Researcher: The nanobody covers a patch of helix, strand and loop on bacterial PqqD, the peptide chaperone of pyrroloquinoline quinone biosynthesis.

The target sequence is: MSVDLNSRPRFAAGCRMAENNNQHVLLMPERALRLNGPSLEIVSRCDGKHTVAQIVGELQLLYSKAEPRKVEQDILGYLALLQKERALDFEP

The starting nanobody is: EVQLVESGGGVVQPGGSLRLSCAASGFTFSSYDMSWVRQAPGKGPEWVSWIMPGEAMLFYADSVKGRFTISRDNSKNTLYLQMNSLRPEDTALYYCARDAGGTAETPDPYSSQGTLVTVSS

Here is the predicted structure of the unmutated complex.
Amino acid sequence: MSVDLNSRPRFAAGCRMAENNNQHVLLMPERALRLNGPSLEIVSRCDGKHTVAQIVGELQLLYSKAEPRKVEQDILGYLALLQKERALDFEP
Amino acid sequence: EVQLVESGGGVVQPGGSLRLSCAASGFTFSSYDMSWVRQAPGKGPEWVSWIMPGEAMLFYADSVKGRFTISRDNSKNTLYLQMNSLRPEDTALYYCARDAGGTAETPDPYSSQGTLVTVSS
Repeated sequence: MSVDLNSRPRFAAGCRMAENNNQHVLLMPERALRLNGPSLEIVSRCDGKHTVAQIVGELQLLYSKAEPRKVEQDILGYLALLQKERALDFEP
Repeated sequence: EVQLVESGGGVVQPGGSLRLSCAASGFTFSSYDMSWVRQAPGKGPEWVSWIMPGEAMLFYADSVKGRFTISRDNSKNTLYLQMNSLRPEDTALYYCARDAGGTAETPDPYSSQGTLVTVSS
């Protein structure tokens, strides 16, 4: 896996969460990413304090009807995508 | 360069079903979250459903939960929306969006043509 389970994701410079008309978004310098149920739960935990492992474990409990390994794979892929899009930094 | 082409819309009676398709090109489809968005006449866009690449984490708006099913075929770069038990309020222009959690644009007829679904008797 490319994302370190012990790292702590946080919003990259210029990025922040906002709410507009009951729609949660991650604001970035050149665009906004809308946050729905799963992505909202993931991004709201990207506070520089939760490790990736903690995020995975908490969401596996929330999505307990889905296979835990598949939930983990989706979360890791989503975090890697946000890193690639320059929305997140990962602290040791 | 990113292209998304929707199809499968049409006119159906209430209670009917339609299956929408979205053909993707110009990006690594299997790496991106995808969503279906609809815009009814005179209303703003509504995100109806969303799916991660691994297909384990899904989202449905309350207005369609239990009636619509999102799916994807990463080998064909195609996103699907199965719409059952259609109601007149489902009438809208439907379009797909590539998404890292919510970048779906306001409808732009050229860049995302959408497919029209009309539910009426």

With each chain numbered sequentially, not by an antibody scheme, where do they meet?

Modeller: Binder Trp50 and Phe59 lie against the target around Asn36 and Pro38, while the binder loop from Met52 to Met57 meets the target helix bearing Lys70, Asp74 and Tyr78. All structures and binding effects here are computed, not measured, and may be mistaken.

Researcher: Might the P53F variant be expected to bind more poorly?

Modeller: Yes, poorer binding is expected. Binder Pro53 only grazes target Asp74, yet the variant has no reliable placement. Contacts alone don't explain this.

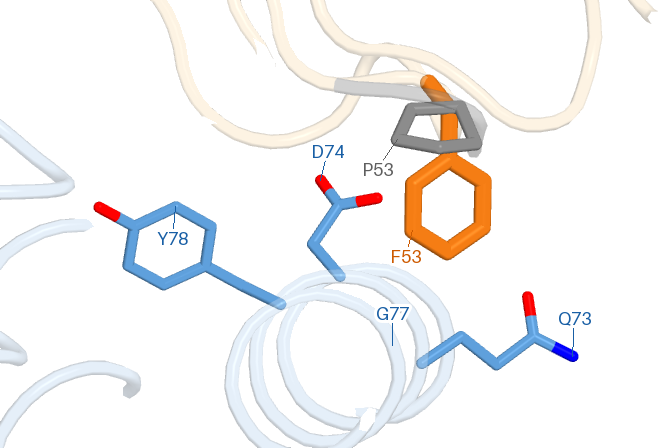
P53F near target Asp74 and Tyr78, with the old side chain gray, the new one orange and target residues blue. The close-ups each come from a single predicted structure, whose polar contacts are dashed; a bond that most other predictions lack is treated as absent in the text.

Researcher: Is the variant with D33F, P53K and L58W an improvement over the running best?

Modeller: No, it's predicted to be on par. Binder Phe33 meets target Tyr78 as aspartate did, Lys53 reaches target Gly77, and position 58 stays peripheral. Binder Glu55 gains a salt bridge to target Lys70, while Phe59 loses target Pro38. The starting design stays.

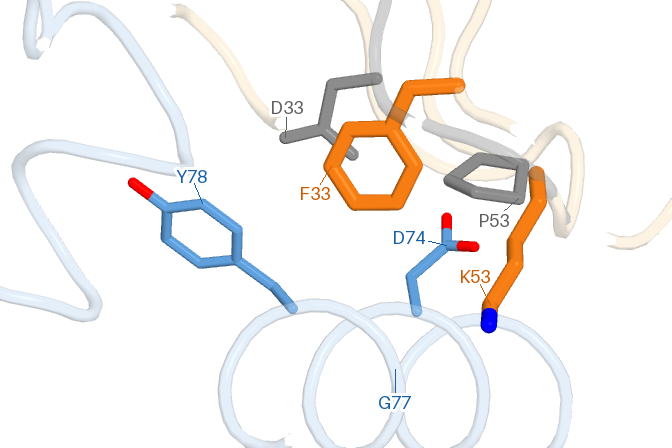
D33F and P53K beside target Asp74, Gly77 and Tyr78.

Researcher: Would G54A outcompete the running best?

Modeller: Yes, plausibly, and by a large predicted margin. Binder Ala54 keeps glycine's backbone hydrogen bond to target Asp74 and adds packing against target Lys70. The methyl group may also steady the loop. Although binder Trp50 and Phe59 lose some packing, this becomes the running best.

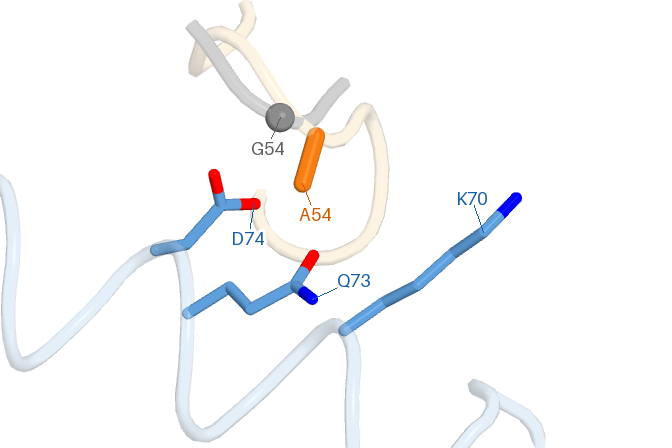
G54A beside target Lys70, Gln73 and Asp74.

Researcher: What's the likely effect of P53F with A56G?

Modeller: Likely a large loss in binding, with no dependable bound structure. Binder Ala56 normally rests against target Lys70 and Val71, and glycine removes its methyl group. P53F was already unfavorable, so the blame may be shared.

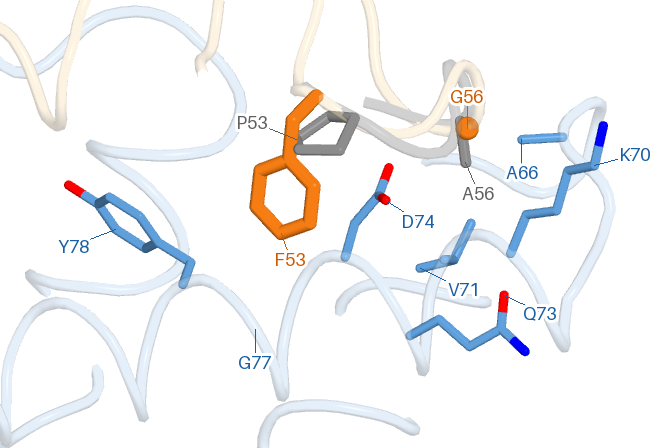
A56G and P53F near target Lys70, Val71 and Asp74.

Researcher: Might M57L with T106E bind more poorly?

Modeller: No, it is predicted to bind better, and both mutations carry forward. Like methionine, binder Leu57 contacts target Pro38, Tyr63 and Asp74, but it trades Ile75 for Val71. Branched leucine may fit this largely hydrophobic patch better. Binder position 106 makes no lasting contact either way, though neither mutation is isolated.

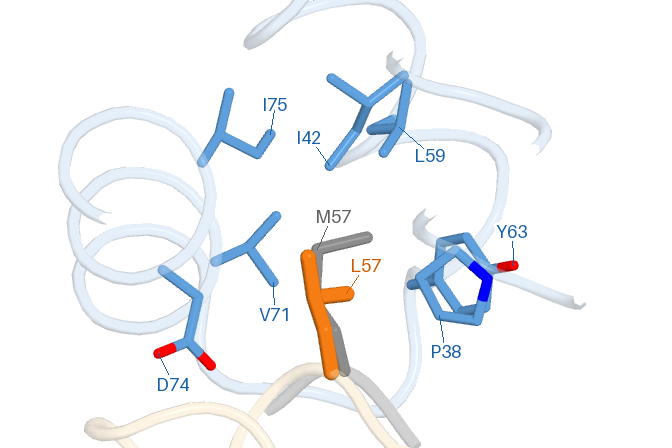
M57L among target Pro38, Tyr63, Val71 and Ile75.

Researcher: Does combining L57Q, L58I and G101D improve on the running best?

Modeller: No, it's a large predicted step backward, and the binder cannot be placed reliably. Binder Leu58 and Gly101 only brushed the target, so polar glutamine in Leu57's hydrophobic site is a plausible, unproven cause.

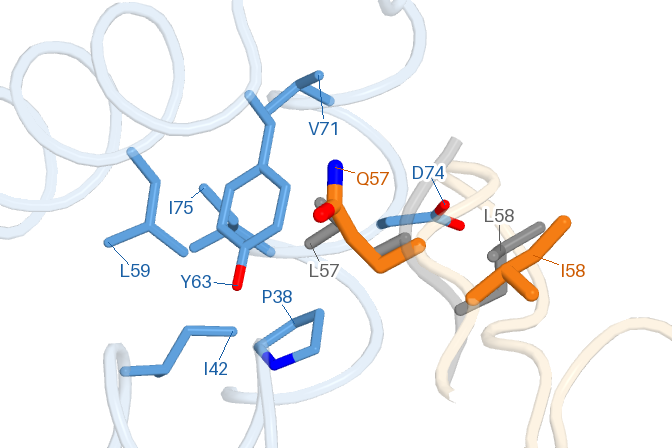
L57Q and L58I laid onto the earlier pose, near target Pro38, Tyr63 and Val71.

Researcher: Would Y32I with D33G outcompete the running best?

Modeller: Plausibly not; they are modelled as evenly matched. Binder Tyr32 skims target Leu81 and Lys84, and Asp33 skims target Tyr78. Those contacts disappear, apparently at little cost. Neither mutation is kept.

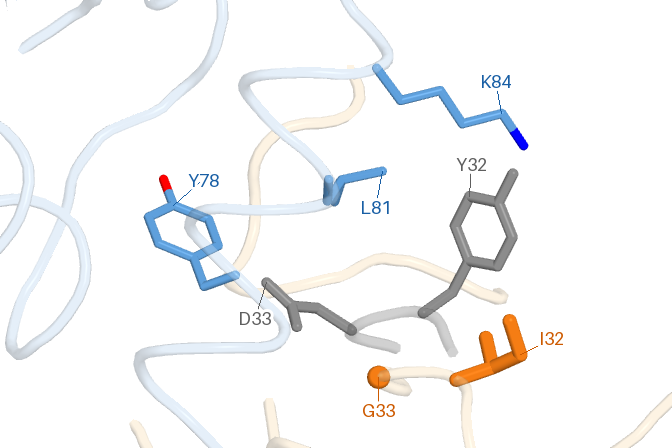
Y32I and D33G near target Tyr78, Leu81 and Lys84.

Researcher: What's the likely effect of E55G, F59N and A104P?

Modeller: A gain in binding is predicted, making this the running best. Binder Asn59 hydrogen-bonds to target Asn36, where phenylalanine simply packed. Gly55 preserves the backbone bond to target Asp74, and Pro104 gives up alanine's faint contacts. No single mutation can take the credit.

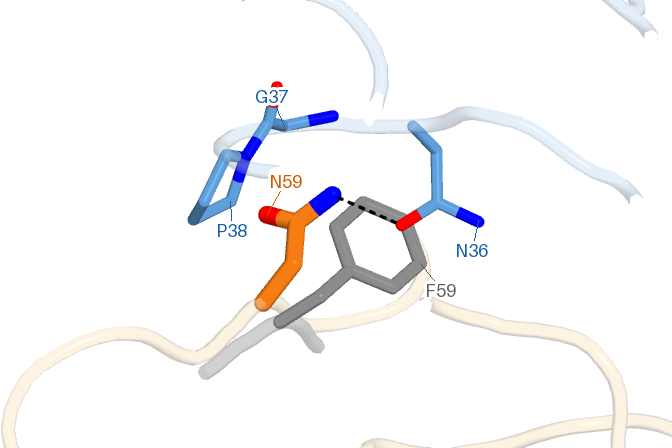
F59N beside target Asn36, Gly37 and Pro38.

Researcher: Might W50L, M52K and L57T together weaken binding?

Modeller: Yes, far poorer binding is expected, with no trustworthy pose. The original side chains cover target Pro38, Val71, Ile75 and Tyr78 between them. Smaller, charged or polar replacements probably suit that nonpolar surface less well.

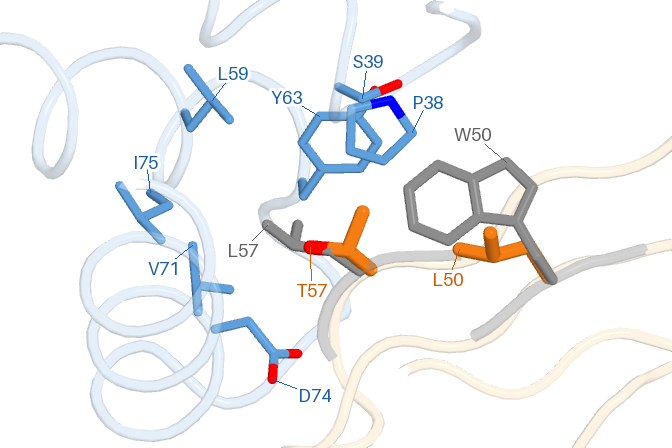
L57T and W50L laid onto the earlier pose, near target Pro38, Ser39 and Tyr63.

Researcher: Is N59F with T103G an improvement?

Modeller: No, it's expected to be on par, and isn't kept. Binder Phe59 swaps the hydrogen bond for packing against target Asn36 and Gly37. Gly103 loses threonine's contact with target Leu33 and its bond to the Arg34 backbone, but binder Gly102 now bonds there, perhaps compensating.

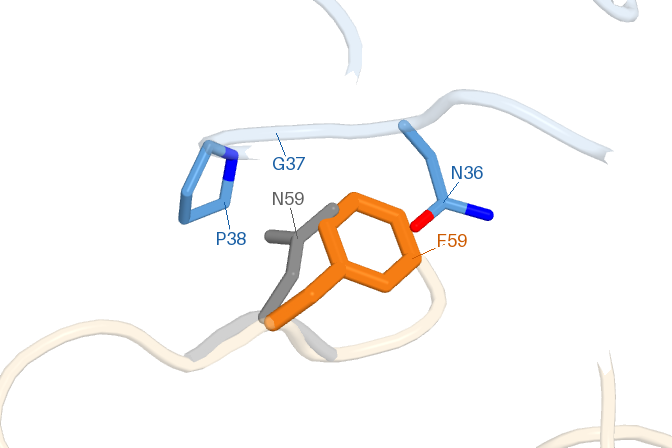
N59F beside target Asn36, Gly37 and Pro38.

Researcher: Would M52L with G102E outcompete the running best?

Modeller: No, it is predicted to lose heavily. Binder Leu52 retains methionine's contacts with target Asp74 and Tyr78, while Glu102 loses glycine's light touch on target Arg34 and Asn36. Binder Trp50 loses both its bond and its packing with target Asn36, suggesting an indirect disturbance.

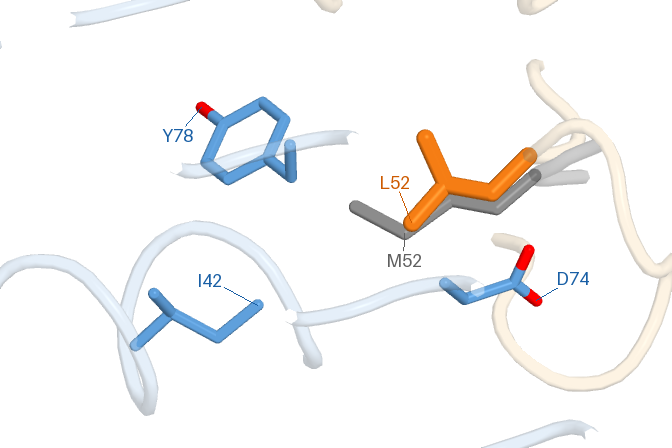
M52L near target Ile42, Asp74 and Tyr78.

Researcher: What's the likely effect of L58R?

Modeller: Likely a large loss in binding. Either side chain only grazes target Pro38. Binder Trp50 loses packing against target Asn36 and binder Asn59 gains some against Pro38, but these shifts hardly explain so large a drop.

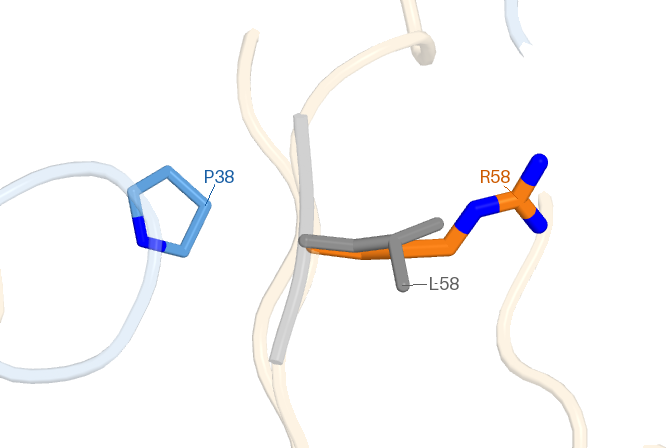
L58R beside target Pro38.

Researcher: Might the variant with A54Y, G102W and T103H bind more poorly?

Modeller: Yes, poorer binding is expected. Binder Tyr54 adds a hydrogen bond to target Gln73, and Trp102 reaches target Met28, Arg31 and Leu33. However, His103 loses threonine's hold on target Leu33 and Arg34. The added bulk may cost more than its contacts return.

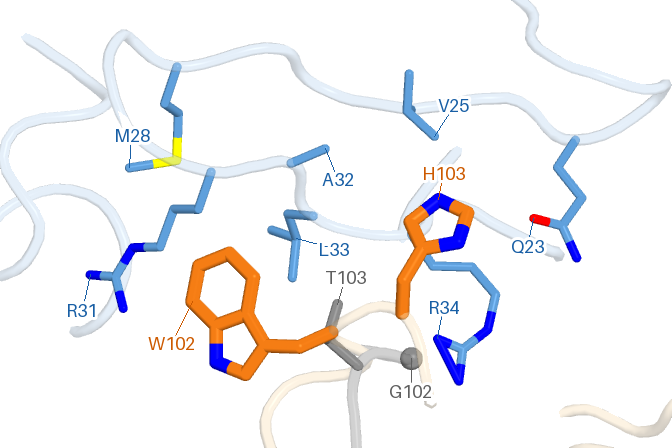
G102W and T103H near target Met28, Arg31, Leu33 and Arg34, with the old binder laid onto the new pose.

Researcher: Do A100Y, G101Q and T103V improve on the running best?

Modeller: No, predicted binding is on par, so they aren't kept. Binder Tyr100 and Val103 make no lasting contact. Gln101 exchanges glycine's backbone bond to target Ser39 for one to Arg34 and lies against target Leu33 and Leu81, possibly replacing what binder Thr103 supplied.

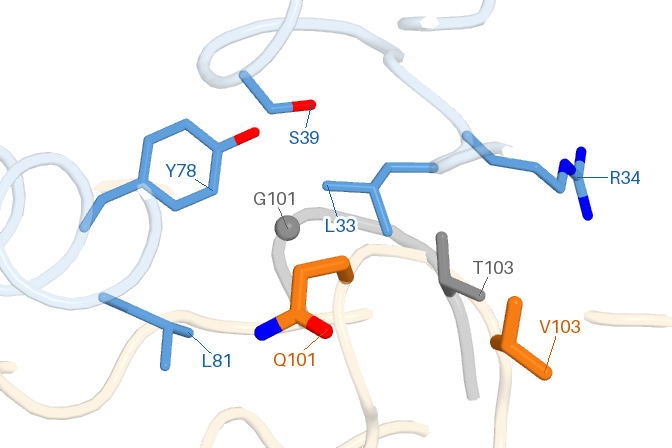
G101Q and T103V near target Leu33, Arg34, Ser39 and Leu81.

Researcher: Would L58I, G101K and G102R together outcompete the running best?

Modeller: No, they are expected to lose by a wide margin. Binder Ile58 stays peripheral, and Arg102 gains contacts with target Arg34 and Tyr78. But Lys101 loses the bond to target Ser39, and binder Trp50 loses packing against target Asn36 and Ser39, which may outweigh those gains.

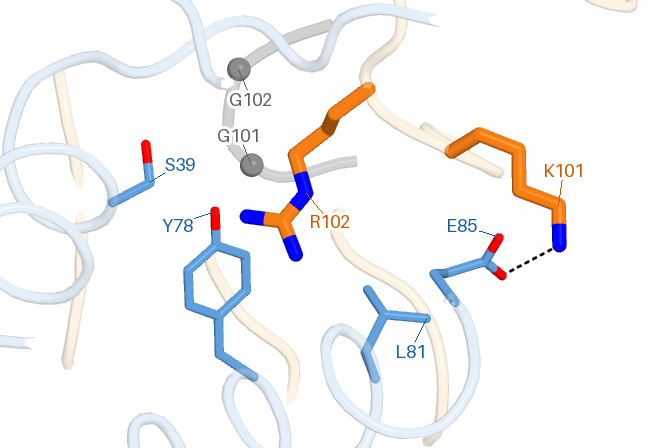
G102R and G101K near target Ser39, Tyr78 and Glu85, with the old binder laid onto the new pose.

Researcher: What's the likely effect of M52H, A56H and G102D?

Modeller: Likely a large loss, with no convincing bound arrangement. Binder Met52 and Ala56 sit against the target helix, where rigid, polar histidine rings may fit poorly. Asp102 could also contribute.

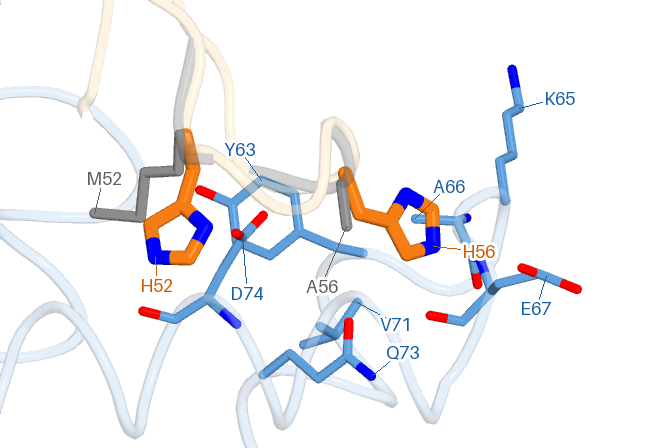
A56H and M52H laid onto the earlier pose, near target Tyr63, Val71 and Asp74.

Researcher: Might M52G with L57V bind more poorly?

Modeller: Yes, much poorer binding is expected, and the pose is uncertain. Glycine removes the binder side chain that met target Tyr78, while valine has less reach than leucine toward target Tyr63 and Ile75. Together they probably leave the interface underfilled.

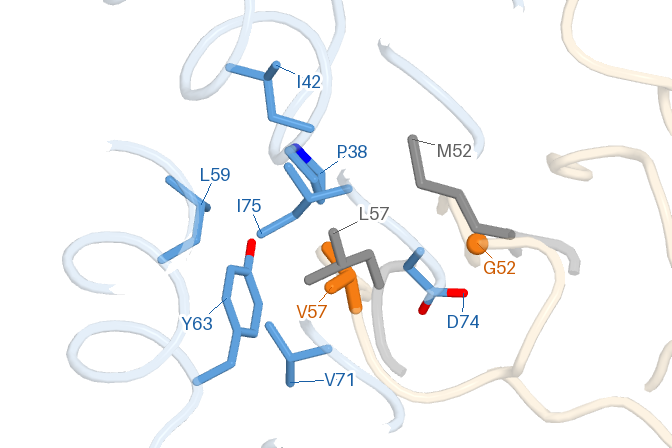
L57V and M52G near target Pro38, Tyr63, Asp74 and Ile75.

Researcher: Is W50L an improvement over the running best?

Modeller: No, it's a large predicted step backward. Binder Trp50 hydrogen-bonds to target Asn36 and covers Pro38 and Ser39, whereas leucine merely brushes Asn36. Binder Gly55 and Asn59 also lose their hydrogen bonds, suggesting that the broad indole ring helps seat the surrounding interface.

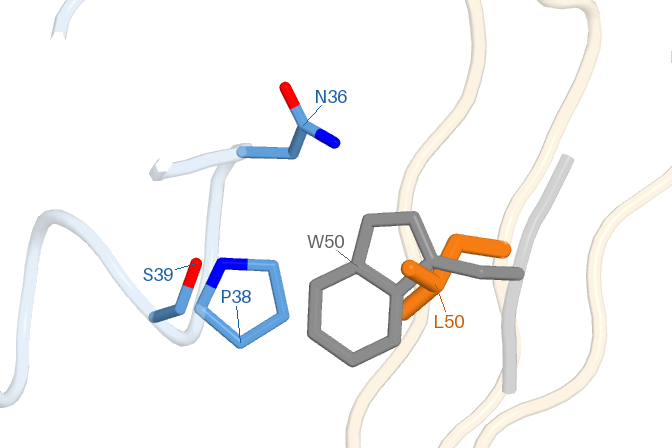
W50L beside target Asn36, Pro38 and Ser39.

Researcher: Which design is best overall?

Modeller: The one carrying G54A, E55G, M57L, F59N, A104P and T106E. It is predicted to bind far better than the start, with a confidently modelled interface.

Its sequence is: EVQLVESGGGVVQPGGSLRLSCAASGFTFSSYDMSWVRQAPGKGPEWVSWIMPAGALLNYADSVKGRFTISRDNSKNTLYLQMNSLRPEDTALYYCARDAGGTPEEPDPYSSQGTLVTVSS

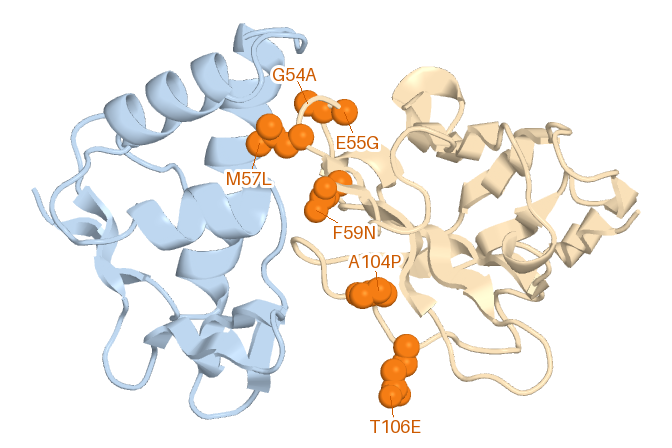
The final complex, with the target pale blue, the binder pale orange and side chains that differ from the start as orange spheres.

Researcher: What does this target want from a binder?

Modeller: The predictions favor a binder loop whose backbone, from 54 to 57, hydrogen-bonds to target Asp74. Small alanines at 54 and 56 fit against target Lys70, and hydrophobic Leu57 fills the patch formed by target Pro38, Tyr63, Val71 and Ile75. They also favor a large aromatic hydrogen-bond donor, Trp50, over target Asn36 to Ser39, and flexible, nonpolar Met52 against target Tyr78. Of these, only Ala54 and Trp50 are supported by single mutations.

Binder Asn59, Gly101 and Thr103 add hydrogen bonds, though other combinations there look comparable, and positions 32 and 33 appear tolerant. The predictions argue against leucine at 50, phenylalanine at 53 and arginine at 58. Variants that replace Met52 or Ala56, make Leu57 smaller or polar, or enlarge Gly102 also all fare worse, although each of those mutations comes with others.